# Fitting a minibinder to a phage Gp27 protein

A glutamate juts from a helix of this Gp27 family phage protein, with acidic neighbours on one side and a patch of alanine and leucine on the other. A 73-residue minibinder was modelled with two helices lying across this site.

Target sequence: MTDKKTRGRPSKIDLLPEAIRDQLHALLRDKRHTQEDIRAAVNELIDEAGLPDELKISRTGLNRYASRMETLGAK

Starting binder: NPMTRAELERELRFAEMIYRRLLRRLRRYIRAAANGEDGPGSASAGQIRVMEQQLVDLADRIRSLRRRLRAMQ

Predicted starting complex, target first:
Amino acid sequence: MTDKKTRGRPSKIDLLPEAIRDQLHALLRDKRHTQEDIRAAVNELIDEAGLPDELKISRTGLNRYASRMETLGAK
Amino acid sequence: NPMTRAELERELRFAEMIYRRLLRRLRRYIRAAANGEDGPGSASAGQIRVMEQQLVDLADRIRSLRRRLRAMQ
Repeated sequence: MTDKKTRGRPSKIDLLPEAIRDQLHALLRDKRHTQEDIRAAVNELIDEAGLPDELKISRTGLNRYASRMETLGAK
Repeated sequence: NPMTRAELERELRFAEMIYRRLLRRLRRYIRAAANGEDGPGSASAGQIRVMEQQLVDLADRIRSLRRRLRAMQ
């Protein structure tokens, strides 16, 4: 049984520069792109920006973020 | 809070740097796809399409930042 995760830890996506985060939001909202295509392209942008590899977005991290955005925008 | 001139200049340099680097990488991916190359360092058509949109958005941001800086004299 895994330990309960500490809550309150910020998403790595929230630590990205606003320019990159705003692009991510727009791409997710567009719905014409798959999450995997978005993840690959945004990780390229993170790499080109010279940011640490720790800030690159995982598949599960993006899915959680996208679900959170839908919840915030749905109701 | 409105951005200072120094903050706008830093944002502009950042956007211009990543625009140029992303464009160079995108051109390499498009060339590799045209040559039928698959392997490490290649990109899917979907990823390429997203990267093209990213460049459009960055160009818009650069234009906006330049306009704001010009307005500050």

All structures and outcomes here are computational predictions, untested at the bench. Each mutant was made from the best design so far, and every mutation was in the binder.

## Around the target's Glu44 and Ala41

The first mutant combined Tyr29→Phe and Gln47→Thr. Tyr29, on the binder's first helix, hydrogen-bonded to target Glu44, while Gln47, on the second, rested on target Ala40 and Ala41. With both mutations made, predicted binding went up, and both were kept. Phe29 still lay against Glu44 without the hydrogen bond, and Thr47 covered the same alanines. This comparison alone could not divide the credit.

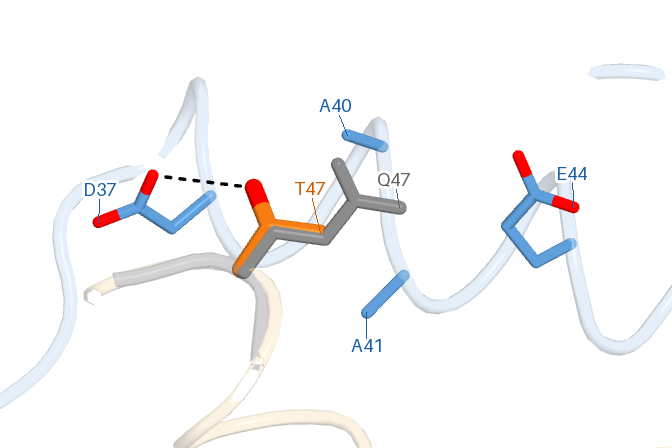
Gln47→Thr, with the old side chain in gray, the new one in orange, and target Asp37, Ala40, Ala41 and Glu44 in blue. Only one of the repeated predictions is pictured each time, with dashes for its possible hydrogen bonds; a bond that most other predictions lack is treated as absent in the text.

Phe29→His and Arg61→Ile replaced residues touching target Glu44 and Ala19, respectively. Swapped into the best design so far, they severely impaired predicted binding. His29 only grazed Glu44 and Ile61 made no lasting contact, so lost packing at either site could have been responsible.

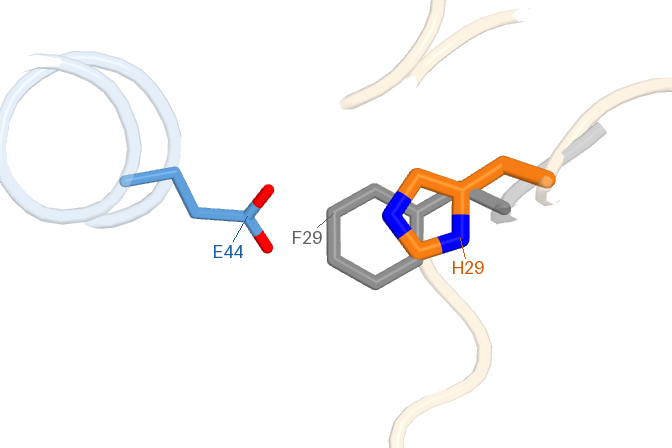
Phe29→His beside target Glu44.

Next came Val50→Lys with Leu58→His. Val50 nestled among target Leu27, His33, Asp37, Ile38 and Ala41, whereas Leu58 just brushed target Gln23 and Leu45. This mutant was predicted to bind far less strongly than the best design so far. It could not be placed reliably on the target, perhaps because a long, charged lysine did not suit valine's snug site.

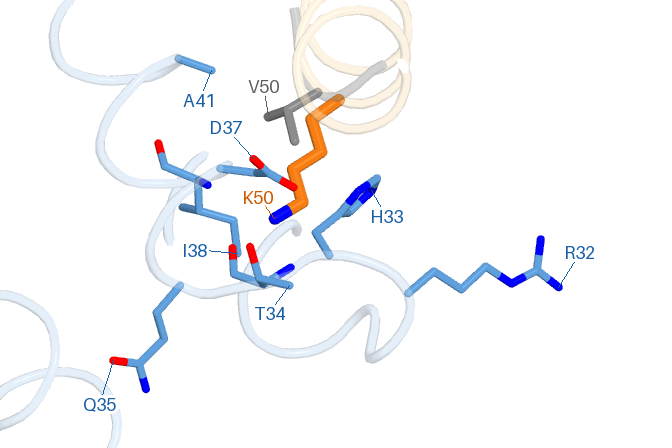
Val50→Lys overlaid on the earlier pose, near target His33, Asp37, Ile38 and Ala41.

## The target's Gln23 and Ala49

Asp57→Gly removed a second-helix side chain that leaned on target Gln23. Judged against the best design so far, it improved predicted binding and was carried forward. Gly57 hardly reached Gln23, and binder Gln54 traded its contacts there for packing on target Leu27. Binder Gln53 gained a hydrogen bond to target His33. Shedding a negative charge near an acidic surface may have helped, as may the repacking.

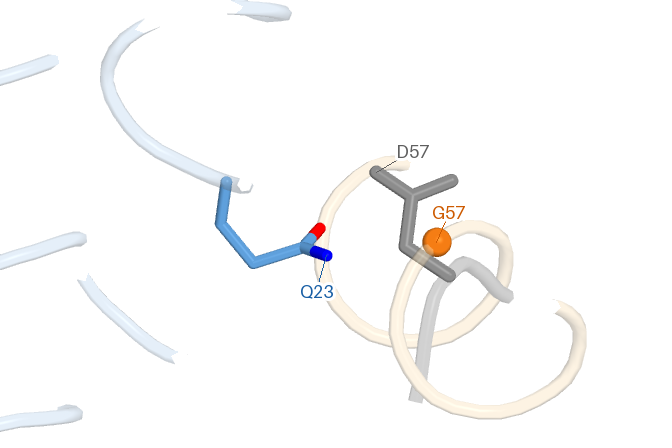
Asp57→Gly beside target Gln23.

Ile18→Lys changed a first-helix residue that sat on target Leu45 and Ala49. With this mutation, predicted binding fell steeply. No dependable pose emerged, plausibly because a charged group was ill suited to that nonpolar patch.

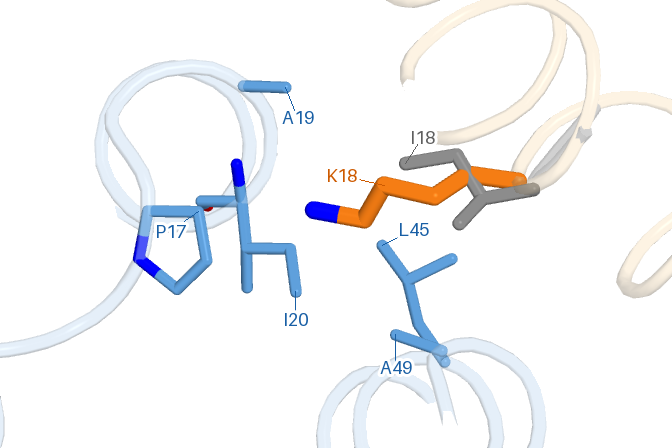
Ile18→Lys overlaid on the earlier pose, near target Pro17, Ile20, Leu45 and Ala49.

## Along the rim

Ser44→Asn was paired with Arg61→His. Ser44, in the binder's loop, skimmed target Asp37, and Arg61 lay on target Ala19. Introduced together, the mutations greatly weakened modelled binding. Asn44 remained marginal, and His61 only brushed target Ala19 and Asp22. Histidine's shorter reach may have mattered, though the loop mutation could also have contributed.

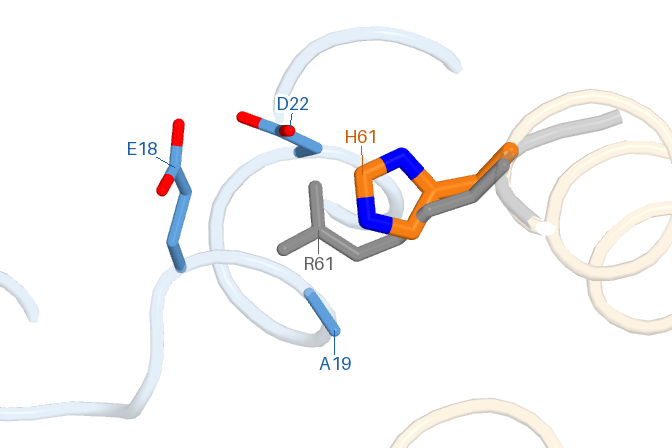
Arg61→His near target Glu18, Ala19 and Asp22.

Phe29→Tyr put the hydroxyl back on the ring lying against target Glu44. The mutant was predicted to bind much less strongly, even though the hydrogen bond to Glu44 returned. This isolated a preference for phenylalanine. Possibly the bond did not repay the cost of stripping water from both polar groups.

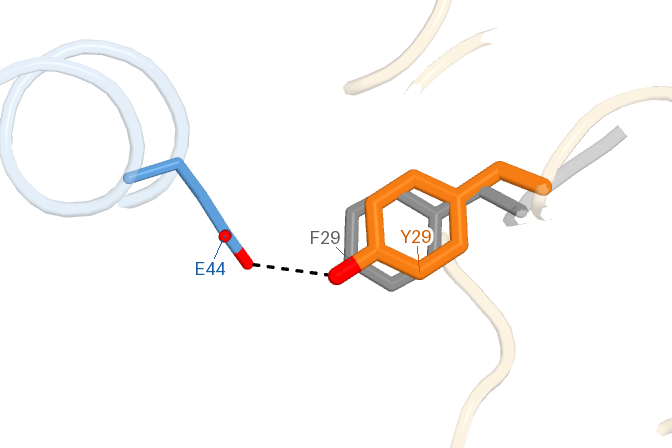
Phe29→Tyr beside target Glu44.

## From the target's Asp37 to Leu45

Leu22→Val and Ser44→Asn altered a first-helix contact with target Leu45 and the loop's light touch on target Asp37. Compared with the best design so far, they gave greatly diminished predicted binding. The pose was uncertain. Valine may have been too short to reach Leu45, but its effect was not separated from asparagine's.

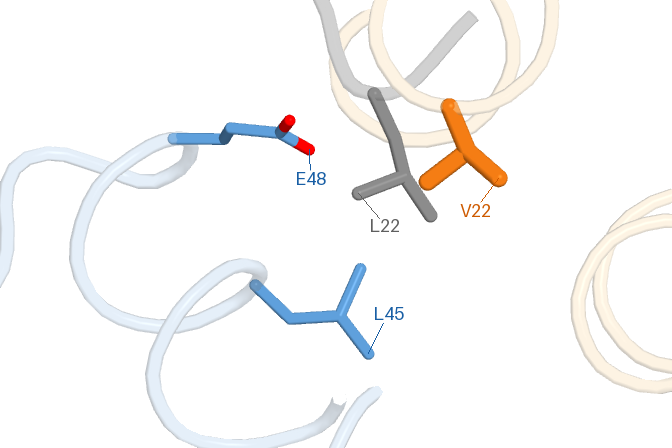
Leu22→Val near target Leu45 and Glu48.

Ser44→Arg came with Arg49→Thr. Ser44 scarcely met target Asp37, and Arg49, on the second helix, had no consistent partner on the target. When both were changed, predicted binding dropped sharply and the model found no convincing arrangement. The sparse original contacts did not explain this.

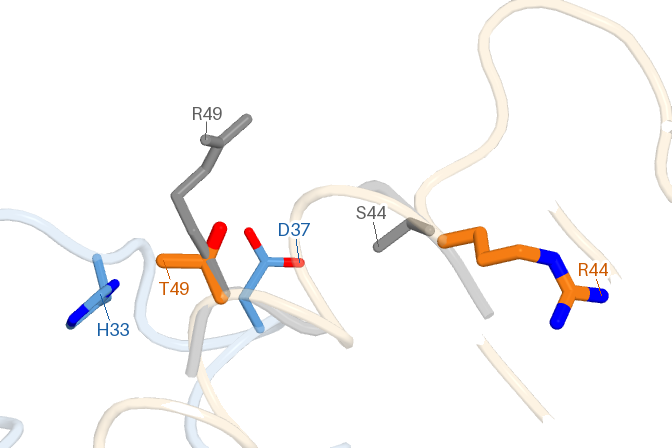
Ser44→Arg and Arg49→Thr overlaid on the earlier pose, near target His33 and Asp37.

Arg25→Asn and Thr47→His followed. Arg25 formed a salt bridge with target Glu44 and touched target Glu48, while Thr47 covered target Ala40 and Ala41. Swapped in, the pair badly impaired computed binding and left no trustworthy pose. Losing the charge pairing or crowding the alanines could each have been costly.

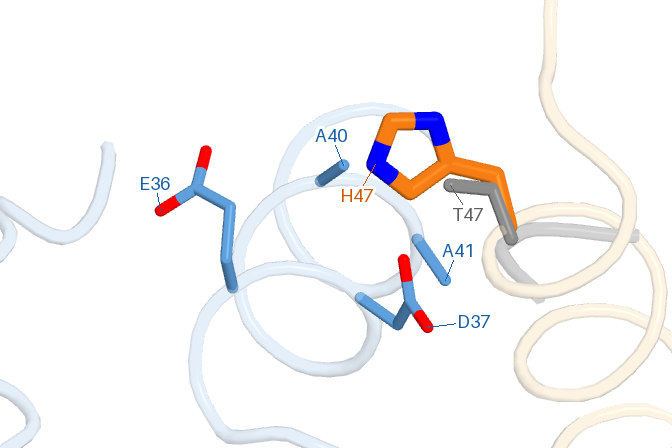
Thr47→His overlaid on the earlier pose, near target Glu36, Asp37, Ala40 and Ala41.

Leu22→Pro replaced the leucine resting on target Leu45. This mutant was expected to bind far more weakly than the best design so far. Pro22 still touched target Leu45 and also reached Glu48, but proline lacks the backbone NH that a helix relies on, so it probably strained the first helix.

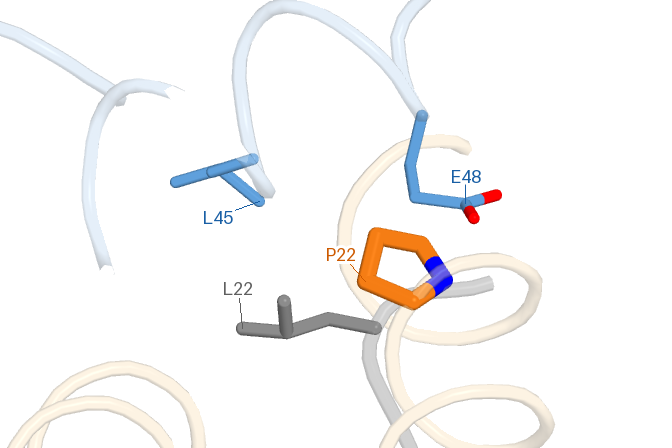
Leu22→Pro near target Leu45 and Glu48.

Ile18→Gln and Val50→Gln changed contacts on both helices: Ile18 with target Leu45 and Ala49, and Val50 with target Leu27, His33, Asp37 and Ala41. Judged against the best design so far, predicted binding was much poorer. No reliable complex emerged, suggesting that at least one site tolerated a polar amide badly.

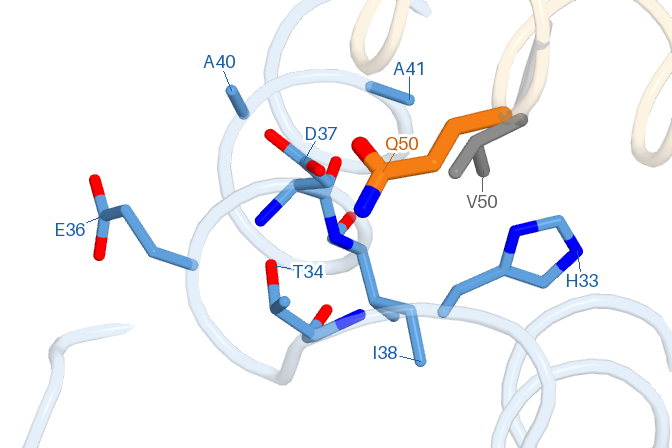
Val50→Gln overlaid on the earlier pose, near target His33, Asp37, Ile38 and Ala41.

## From the target's Ala19 to Leu27

Arg61→Tyr put a ring where arginine had lain on target Ala19. With this mutation, predicted binding stayed about the same, so Arg61 remained. Tyr61 preserved the Ala19 contact, hinting that reach mattered more here than charge.

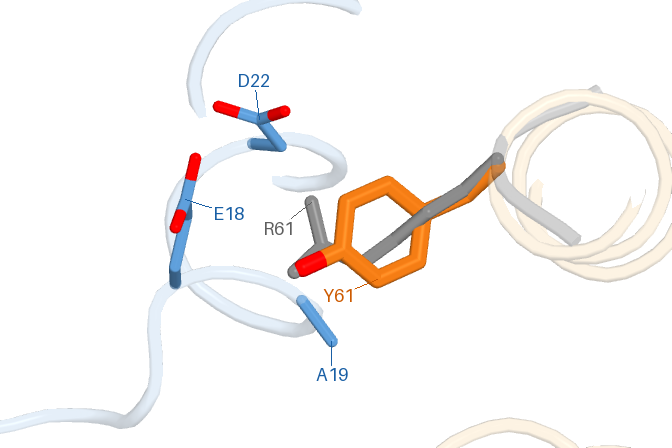
Arg61→Tyr near target Glu18, Ala19 and Asp22.

Phe29→His was then combined with Gln54→Trp. Phe29 touched target Glu44, while Gln54 met target Leu27 and Ala41 and hydrogen-bonded to the latter's backbone. Together, the mutations sharply reduced modelled binding. His29 exchanged packing for a hydrogen bond to Glu44, and Trp54 reached target Ile20, Gln23, Leu24, Leu27, Val42 and Leu45. Either tryptophan fitted poorly despite its broad contacts, or it could not offset the loss of Phe29.

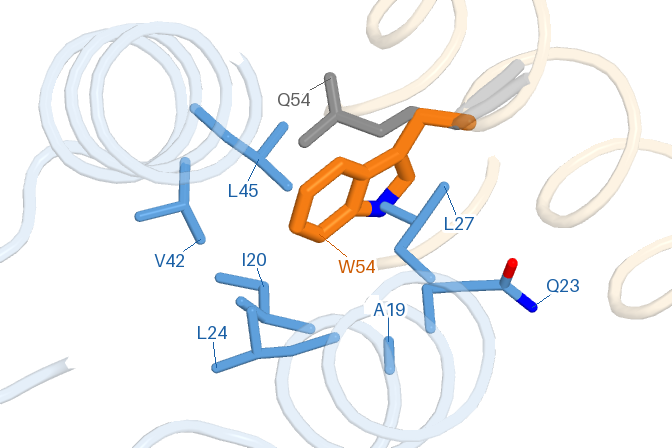
Gln54→Trp among target Ile20, Gln23, Leu24, Leu27, Val42 and Leu45.

## The binder's first helix

Ile18→Phe enlarged the side chain on target Leu45 and Ala49. The mutant was predicted to bind far less strongly. Phe18 added contacts with target Ala19 and Ile20, but binder Phe14 lost its hold on target Pro17, Ala19 and Ala49. The new ring seemed to have displaced its neighbour.

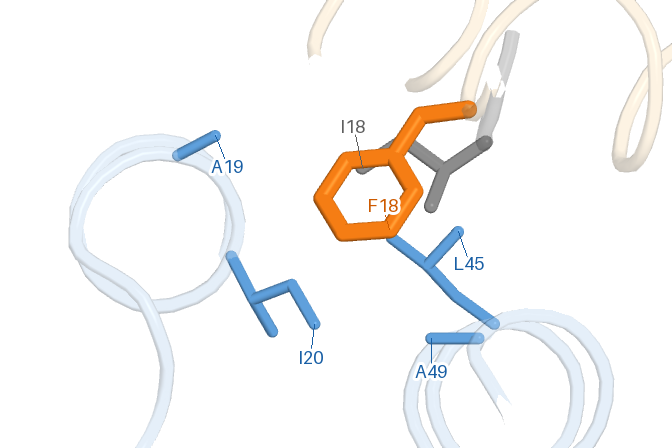
Ile18→Phe near target Ala19, Ile20, Leu45 and Ala49.

Leu22→Phe placed the same ring one turn along, where leucine touched target Leu45. Relative to the best design so far, it improved predicted binding and was kept. Phe22 spanned target Glu44 and Leu45. The broader packing apparently outweighed the loss of binder Gln54's hydrogen bond to the target's Ala41 backbone.

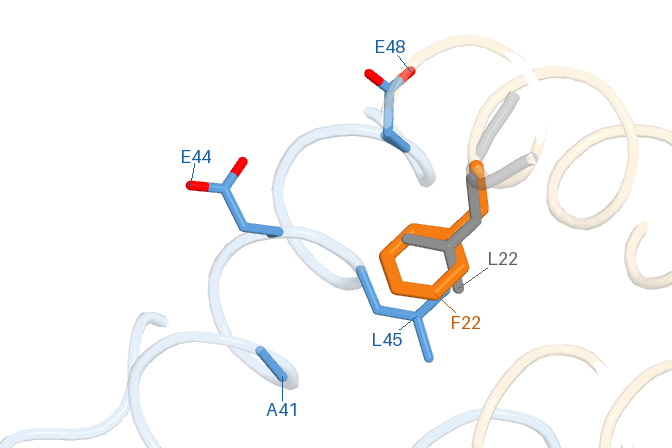
Leu22→Phe near target Ala41, Glu44, Leu45 and Glu48.

## The binder's second helix

Thr47→Arg replaced a residue that by now hydrogen-bonded to target Asp37 through both side chain and backbone, besides covering target Ala40 and Ala41. With arginine there, predicted binding went down. Arg47 gained a salt bridge to target Glu44 but lost the Asp37 bonds, probably a poor exchange.

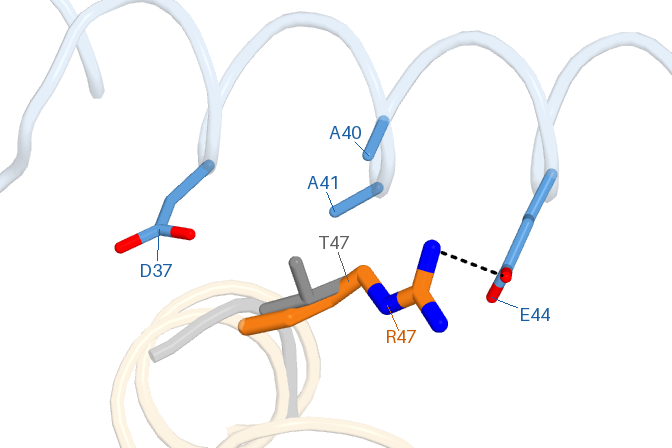
Thr47→Arg near target Asp37, Ala40, Ala41 and Glu44.

Ile62→Met changed a residue with no persistent target contact. Swapped in, it left predicted binding essentially unaltered and was not adopted. Met62 also stayed clear of the target, which likely explained the indifference.

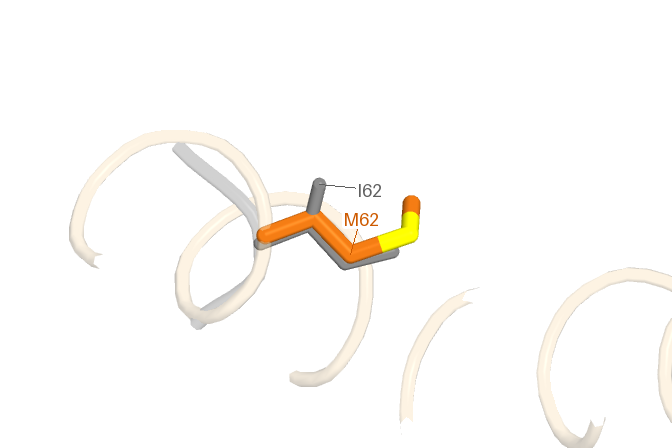
Ile62→Met, with no target residue close enough to draw.

## What this target wants

The best design overall carried Leu22→Phe, Tyr29→Phe, Gln47→Thr and Asp57→Gly. Its predicted binding was far better than the starting binder's, with a confidently modelled interface.

Final binder: NPMTRAELERELRFAEMIYRRFLRRLRRFIRAAANGEDGPGSASAGTIRVMEQQLVGLADRIRSLRRRLRAMQ

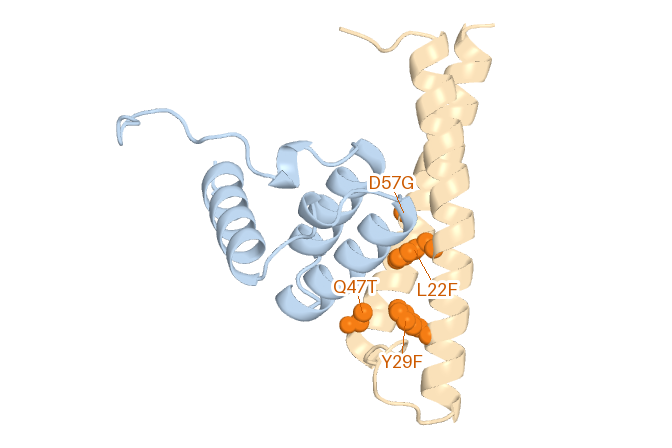
The final complex, with the target in pale blue, the binder in pale orange and the mutated side chains as orange spheres.

On the binder's first helix, the predictions favored a nonpolar stripe with carefully matched sizes: Phe14 over target Pro17, Ile18 on target Ala49, Phe22 across target Glu44 and Leu45, and Phe29 against Glu44. Beside it, binder Arg21 and Arg25 supplied positive charge for the target's acidic Glu44, Asp47 and Glu48.

On the second helix, they favored a small hydrogen-bonding Thr47 at target Asp37, a compact nonpolar Val50, and glycine over aspartate at 57. Binder Gln53 and Gln54 lay against target Leu27, and either arginine or tyrosine at 61 reached target Ala19.

The predictions argued against lysine or a bulky ring at binder position 18, proline at 22, tyrosine at 29 and arginine at 47. Polar replacements at 50 also looked unfavorable, though they were only tried alongside other mutations. An added hydrogen bond, salt bridge or packing contact did not guarantee better predicted binding, particularly when an existing contact was lost in exchange.